Nanobody design against a CsbD family protein

The nanobody covered a mostly helical surface of a CsbD family protein from Pseudomonadota, where aromatic and aliphatic side chains lay among glutamines and lysines. All structures and binding outcomes described here were computed, and none was measured in an experiment.

Target sequence: MTWDRIAGNWKLFRGKIRKQWGKLTKDDIAAANGRREELAGRIRARYGVDKAQADSQVDAWMKAQK

Starting nanobody: EVQLVESGGGVVQPGGSLRLSCAASGFPIILRSMYWYRQAAGIERELIASIDAFGKIKYVKSVKGRFTISRDNSENTMYLQMNSLRAEDTGLYYCATRNEFGDGDGRRIHWGQGTLVTVSS

A model of the two together, with the target as the first chain:
């Protein structure tokens, strides 16, 4: 799975994103709007984690998608 | 398919140490909370330690200070270092994770097979 495919199908991934990161609101996910760095930034804000932690999770999540 | 395989159990004397491993497959451990449980004969499984997806660790009082949970994300493996073992630590040790969505919308716990720890003189 590549980020370009996730970004191009953002509405299809919203539910999966919310299941993975339950502290993200619907508005957080809509605001990210397929942008990888913005999603990571929202994770950082909601979970209080650093950039490396959020990036590692987003990368692992992307690679786990089919 | 989610699979968890525990290893590292054995027989030790009181005061001894063991290191348990939980090799995970079917999911990245960085994305889920992981747990250690133990079960002594005749009683229910007891949660003893957890590590969440972001690495936040919790212990129950009876093991805090003696047991250390850790993980190696590159090996997709969780560990439990058990020091200062006591007879009451004897039991079958399981690693576990939760399925966020099980059948019928319930959460289902995925268990390993367990690894036996015996602490005896």

Residues were numbered sequentially along each chain, without an antibody numbering scheme. In the binder's first binding loop, CDR1, I30 rested against target S56 and L31 sat among target Q20, Q57, A60 and W61. In CDR2, F54 lay against target I43, Y47, V49 and Q57, while F101 in CDR3 leaned on target K19. Each trial made swaps in the parent sequence, meaning the best binder so far, and was compared with it.

Trial 1 combined I29F and R32Y, at CDR1 positions with no lasting target contact, with F101Q, which replaced the ring on target K19. Computed binding went up, and the variant became the parent sequence. Q101 formed a hydrogen bond to target Q20, while F29 and Y32 stayed out of contact. An amide may have suited this polar patch, though the trial did not separate the three swaps.

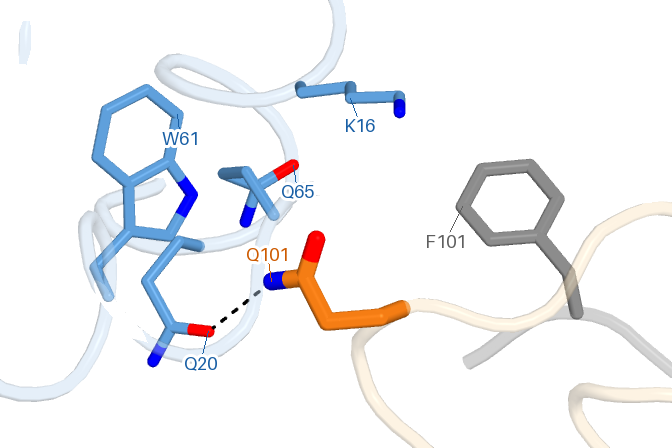
F101Q with the old binder laid onto the new pose, showing the old side chain in gray, the new one in orange and target K16, Q20, W61 and Q65 in blue. Dashes in these pictures mark polar contacts in a single prediction; the discussion ignores those that don't recur across predictions.

Trial 2 made Q101F alone, removing the glutamine bonded to target Q20. The swap was predicted to be harmful and was dropped. The ring returned to target K19, which suggested that glutamine's hydrogen bonding was worth more here than aromatic packing against a lysine.

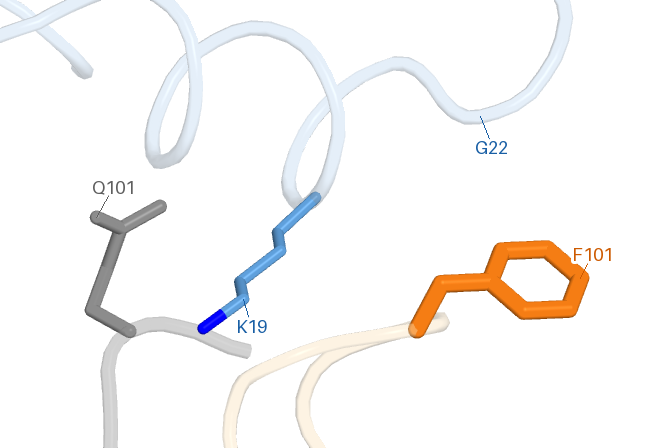
Q101F with target K19 and G22, the old binder overlaid on the new pose.

Trial 3 made two CDR3 swaps, E100P and D105E. E100 had grazed target K19 and Q20, and D105 had no regular partner. The pair was predicted to be helpful and was kept. P100 settled against target Q20, and Q101 now lay against target K16 and hydrogen-bonded to its backbone. E105 stayed clear, and A53 lost its backbone bond to target Q57. Proline restricts the backbone and may have held the loop in a shape that fitted the helix.

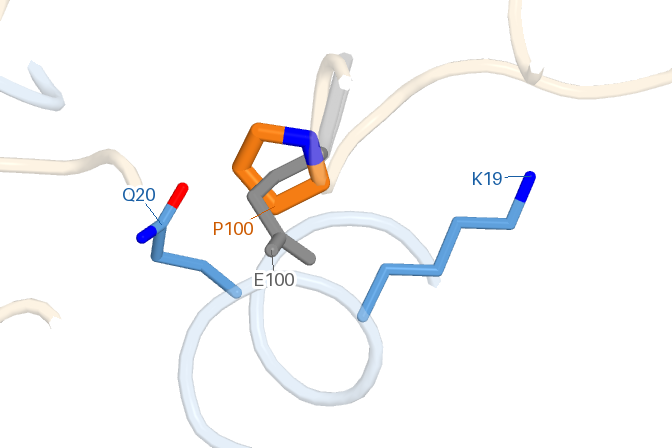
E100P beside target K19 and Q20.

Trial 4 introduced S33D in CDR1 and I109L in CDR3, where neither old residue touched the target consistently. Computed binding rose, and both swaps entered the parent sequence. The new residues made no lasting contact either, so the contacts did not explain the gain.

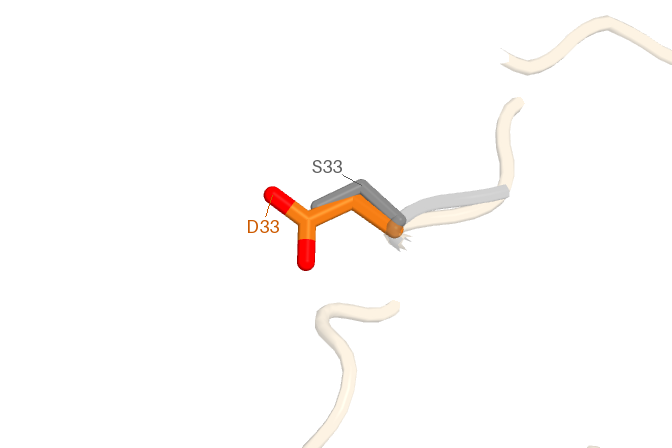
S33D, with no target residue near enough to draw.

Trial 5 paired L31Q with F54Y. L31 had packed among target Q20, Q57, A60 and W61, and F54 against target W21, I43, Y47, V49 and Q57. Computed binding fell sharply, and the pair was discarded. No reliable binding pose emerged. Both swaps put polar groups into largely nonpolar surroundings, where shedding their water may have been costly.

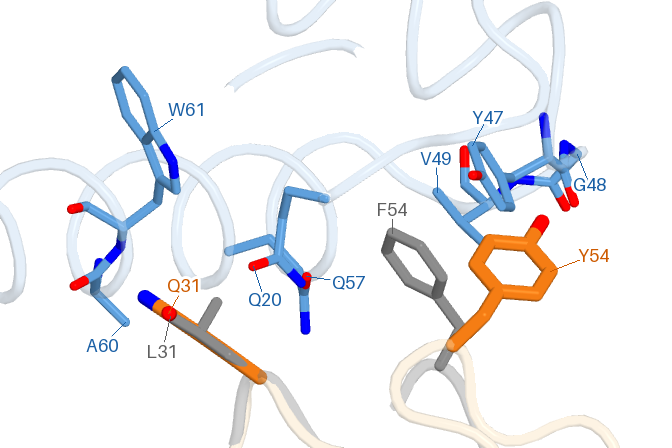
F54Y and L31Q laid onto the earlier pose, with target Q20, Y47, G48, V49, Q57, A60 and W61.

Trial 6 changed CDR2 with A53Q and F54G. A53 had only brushed target Q57, whereas F54 covered the hydrophobic patch around target Y47. The prediction was that the pair was harmful, so the parent sequence stood. The binder took a different pose, with neither new residue in steady contact. Glycine has no side chain to replace the ring, which probably cost CDR2 its hold.

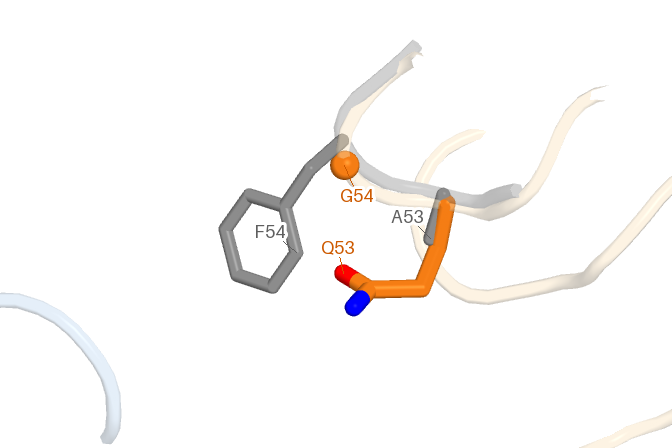
F54G and A53Q, the old binder overlaid on the new pose, with no target residue near enough to draw.

Trial 7 brought together P28S, L31P and D103R. P28 had skimmed target A64, L31 had both packed against target Q20 and bonded to it through the backbone, and D103 in CDR3 had formed a salt bridge with target K19. The set was predicted to be very harmful and was rejected. The binder could not be placed with confidence. Proline may have distorted CDR1, and arginine would have faced a lysine of like charge.

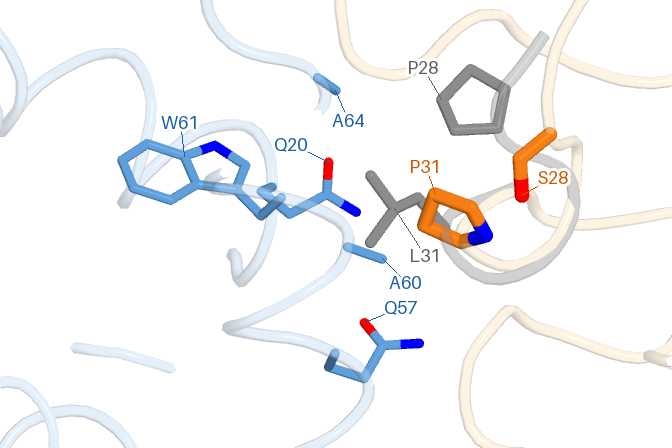
L31P and P28S laid onto the earlier pose, with target Q20, Q57, A60, W61 and A64.

Trial 8 tried A53I, next to target Q57, with Q101F, where the glutamine had bonded to target K16 and K19. Computed binding went far down, and neither swap was kept. The pose shifted as F101 reached target W21, G22, Y47 and Q57. I53 found no steady partner, I30 and L31 lost their backbone hydrogen bonds, and F54 left target I43. The new ring may have competed for the patch that F54 occupied.

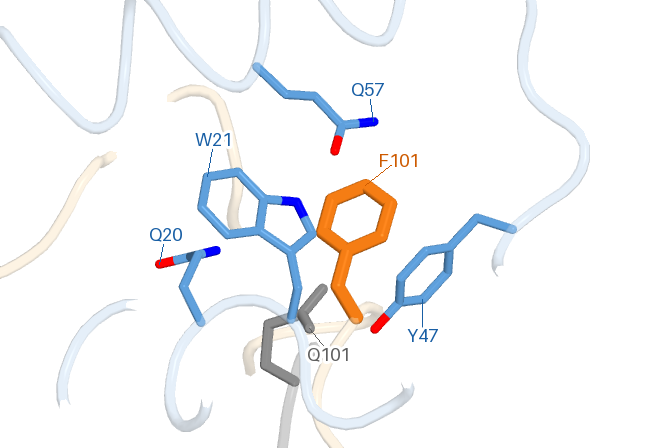
Q101F with target Q20, W21, Y47 and Q57, the old binder overlaid on the new pose.

In trial 9, L31R and P100N replaced two residues that lay against target Q20. A large drop in computed binding left the parent sequence unchanged. There was no dependable pose to inspect, but a charge in the leucine's nonpolar site and a looser CDR3 were both plausible causes.

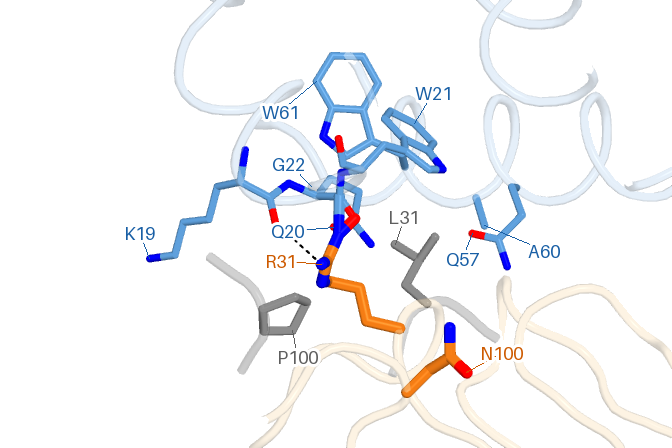
L31R and P100N with target K19, Q20, W21, G22, Q57, A60 and W61.

Trial 10 made P28V and A53T, at residues in light contact with target A64 and Q57, respectively. The swaps were predicted to be harmless but brought no gain and were not kept. V28 grazed target A60 and A64. T53 hydrogen-bonded to target Q57 through both backbone and side chain, while F54 lost its backbone bond to target Q53, so gains and losses may have cancelled.

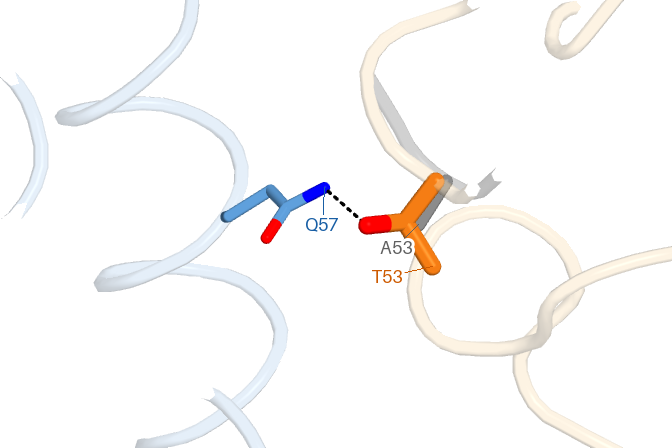
A53T beside target Q57.

Trial 11 tested G106D, at a CDR3 position without a stable target contact. Computed binding stayed about level, and the glycine was retained. The aspartate also found no partner, probably remaining in solvent.

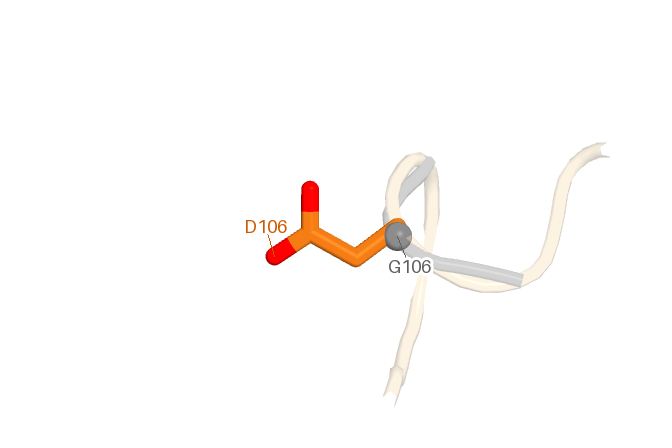
G106D, with no target residue near enough to draw.

Trial 12 combined L31H, P100G and Q101H. L31 and P100 had both rested on target Q20, and Q101 had engaged target K16 and K19. Together the swaps were predicted to be strongly harmful and were set aside. No trustworthy pose was found. A polar ring may have fitted the leucine's site poorly, and glycine may have made CDR3 too flexible.

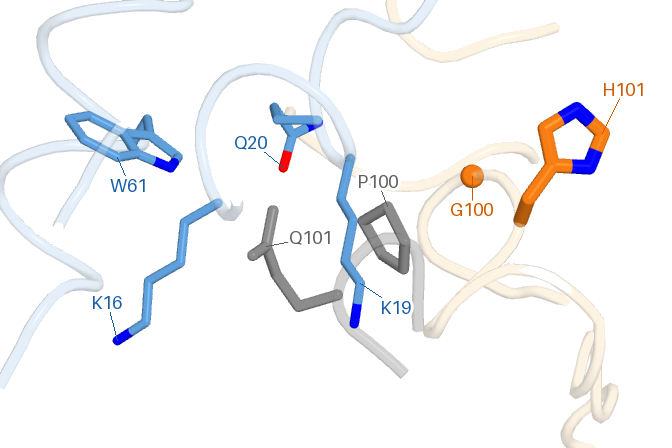
Q101H and P100G laid onto the earlier pose, with target K16, K19, Q20 and W61.

Trial 13 made F54Y alone, adding a hydroxyl to the ring that covered target W21, I43, Y47, V49 and Q57. Computed binding went down, so phenylalanine stayed. Y54 hydrogen-bonded to the backbone of target Q20 but no longer packed against target I43 or V49. New contacts from binder I30, A53 and G102 did not compensate. The hydroxyl probably drew the ring off the aliphatic part of the patch. The loss was smaller than in trial 5, implying that L31Q had added harm there.

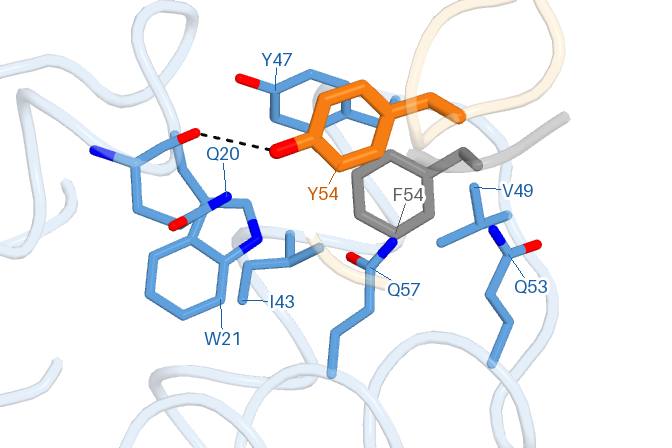
F54Y among target Q20, W21, I43, Y47, V49, Q53 and Q57.

Trial 14 introduced I30L, L31F and A53S. All three old residues had met target Q57: I30 through a backbone hydrogen bond, L31 by packing and A53 only faintly. Computed binding dropped steeply, and the set was dropped. The pose was too uncertain to read. Phenylalanine is hydrophobic like leucine but may have been too bulky at position 31.

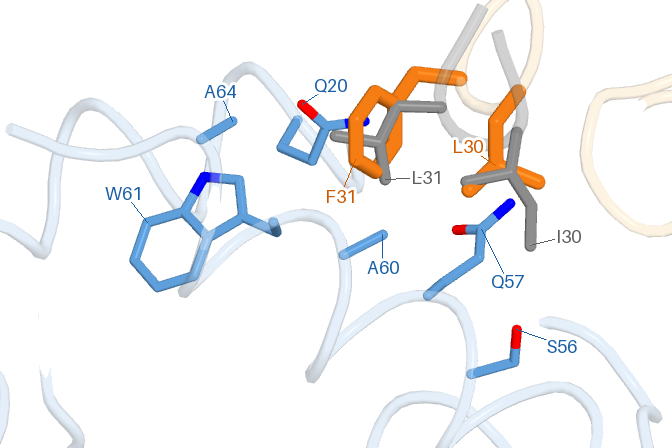
L31F and I30L with target Q20, S56, Q57, A60, W61 and A64.

Trial 15 made L31Y, F54W and D103S, altering the residues on target W61 and Y47 and the salt bridge to target K19. This variant was predicted to be very harmful and went no further. It had no well-defined pose. The larger rings may have crowded their sites, and serine could not have supplied the charge pairing.

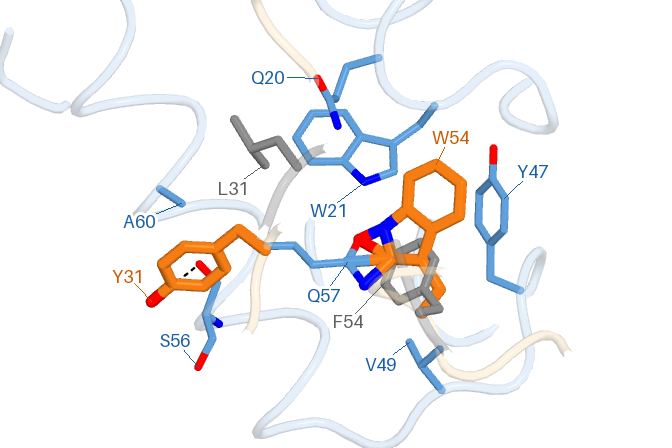
F54W and L31Y with target Q20, W21, Y47, V49, S56, Q57 and A60.

Trial 16 paired P100E with D103N, replacing the proline on target Q20 and the aspartate bridged to target K19. Computed binding went down by a wide margin, and the parent sequence stood. E100 only brushed target K19, N103 had no steady contact, and Q101 lost its hold on target K16. That loss mirrored trial 3 and supported a shaping role for proline, although the missing salt bridge may also have mattered.

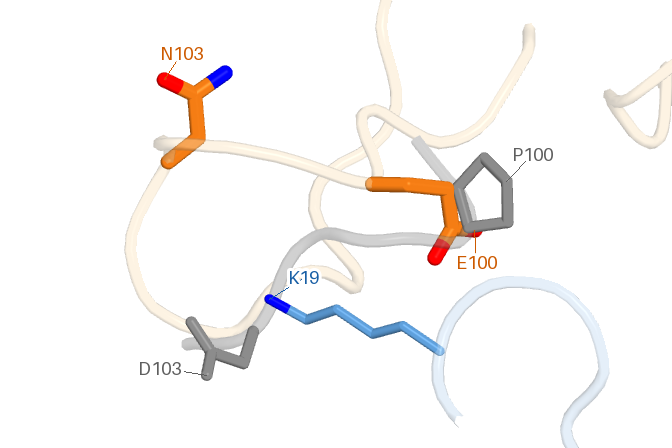
D103N and P100E with target K19, the old binder overlaid on the new pose.

Trial 17 tested A53V, at the alanine that just reached target Q57. The swap was predicted to be helpful and joined the parent sequence. V53 packed against target Q57, while L31 gave up its own contact with that residue. Valine's two extra methyl groups probably filled a small gap, which the similarly sized but more polar threonine may have suited less well.

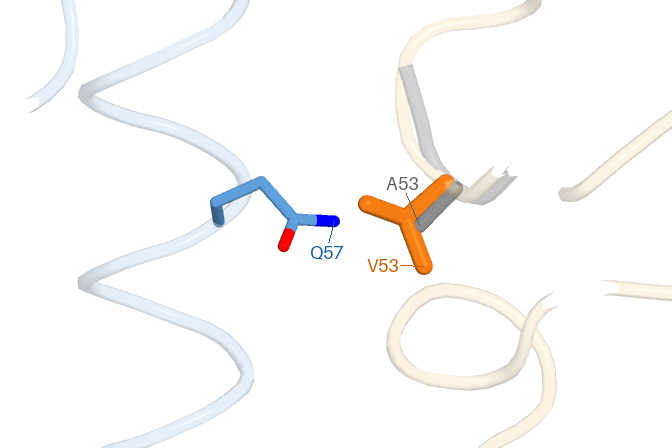
A53V beside target Q57.

Trial 18 made I30V and V53P, where I30 had bonded to target Q57 through its backbone and V53 had packed against it. Computed binding fell heavily, and both swaps were rejected. V30 kept the bond and L31 regained target Q57, but P53 hardly reached that residue and F54 lost its backbone bond to target Q53. Proline may have bent CDR2 unfavorably, though I30V could have contributed.

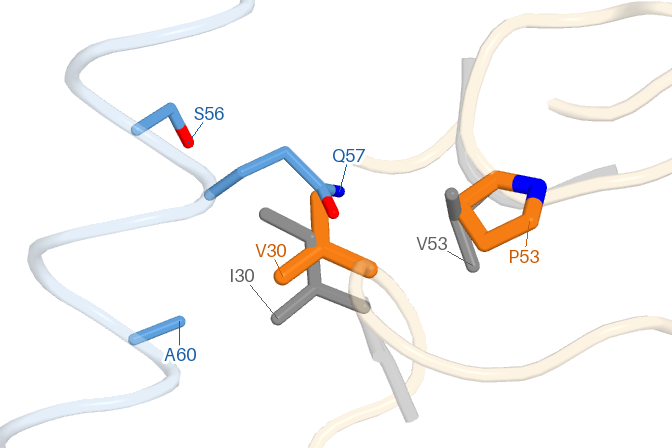
I30V and V53P with target S56, Q57 and A60.

The best design overall came from trial 17. It carried I29F, R32Y, S33D, A53V, E100P, F101Q, D105E and I109L, its interface was modelled with confidence, and its computed binding was far above that of the start.

Final nanobody: EVQLVESGGGVVQPGGSLRLSCAASGFPFILYDMYWYRQAAGIERELIASIDVFGKIKYVKSVKGRFTISRDNSENTMYLQMNSLRAEDTGLYYCATRNPQGDGEGRRLHWGQGTLVTVSS

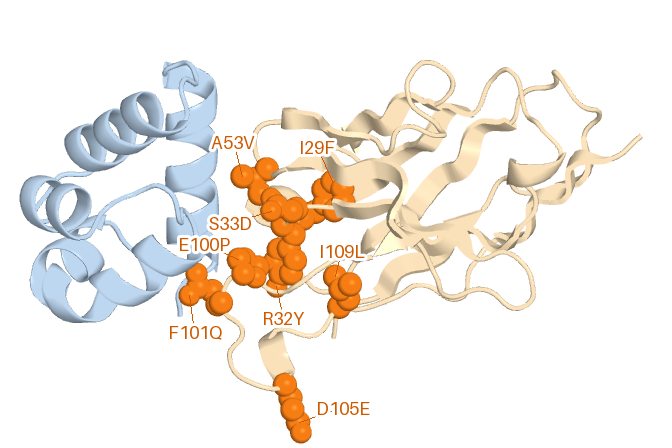
The final complex, with the target in pale blue, the binder in pale orange and side chains that differ from the start as orange spheres.

The predictions favored two hydrophobic anchors on the binder: leucine at 31, against target Q20, A60 and W61, and phenylalanine at 54, on target W21, I43, Y47 and V49. Every variant that replaced L31 lacked a reliable pose, although each also carried other swaps. Around the anchors, the favored residues were a small branched valine at 53 against target Q57, a glutamine at 101 bonding near target K16 and K19, and probably a proline at 100 on target Q20. Backbone hydrogen bonds from binder positions 30, 31 and 54 completed the fit. Aspartate at 103 appeared worth keeping, though it was never swapped alone and its salt bridge was not among the final contacts. The changes to avoid, mostly inferred from combined swaps, were polar, charged or aromatic residues at 31, proline at 31 or 53, phenylalanine at 101, and removing, enlarging or hydroxylating the ring at 54.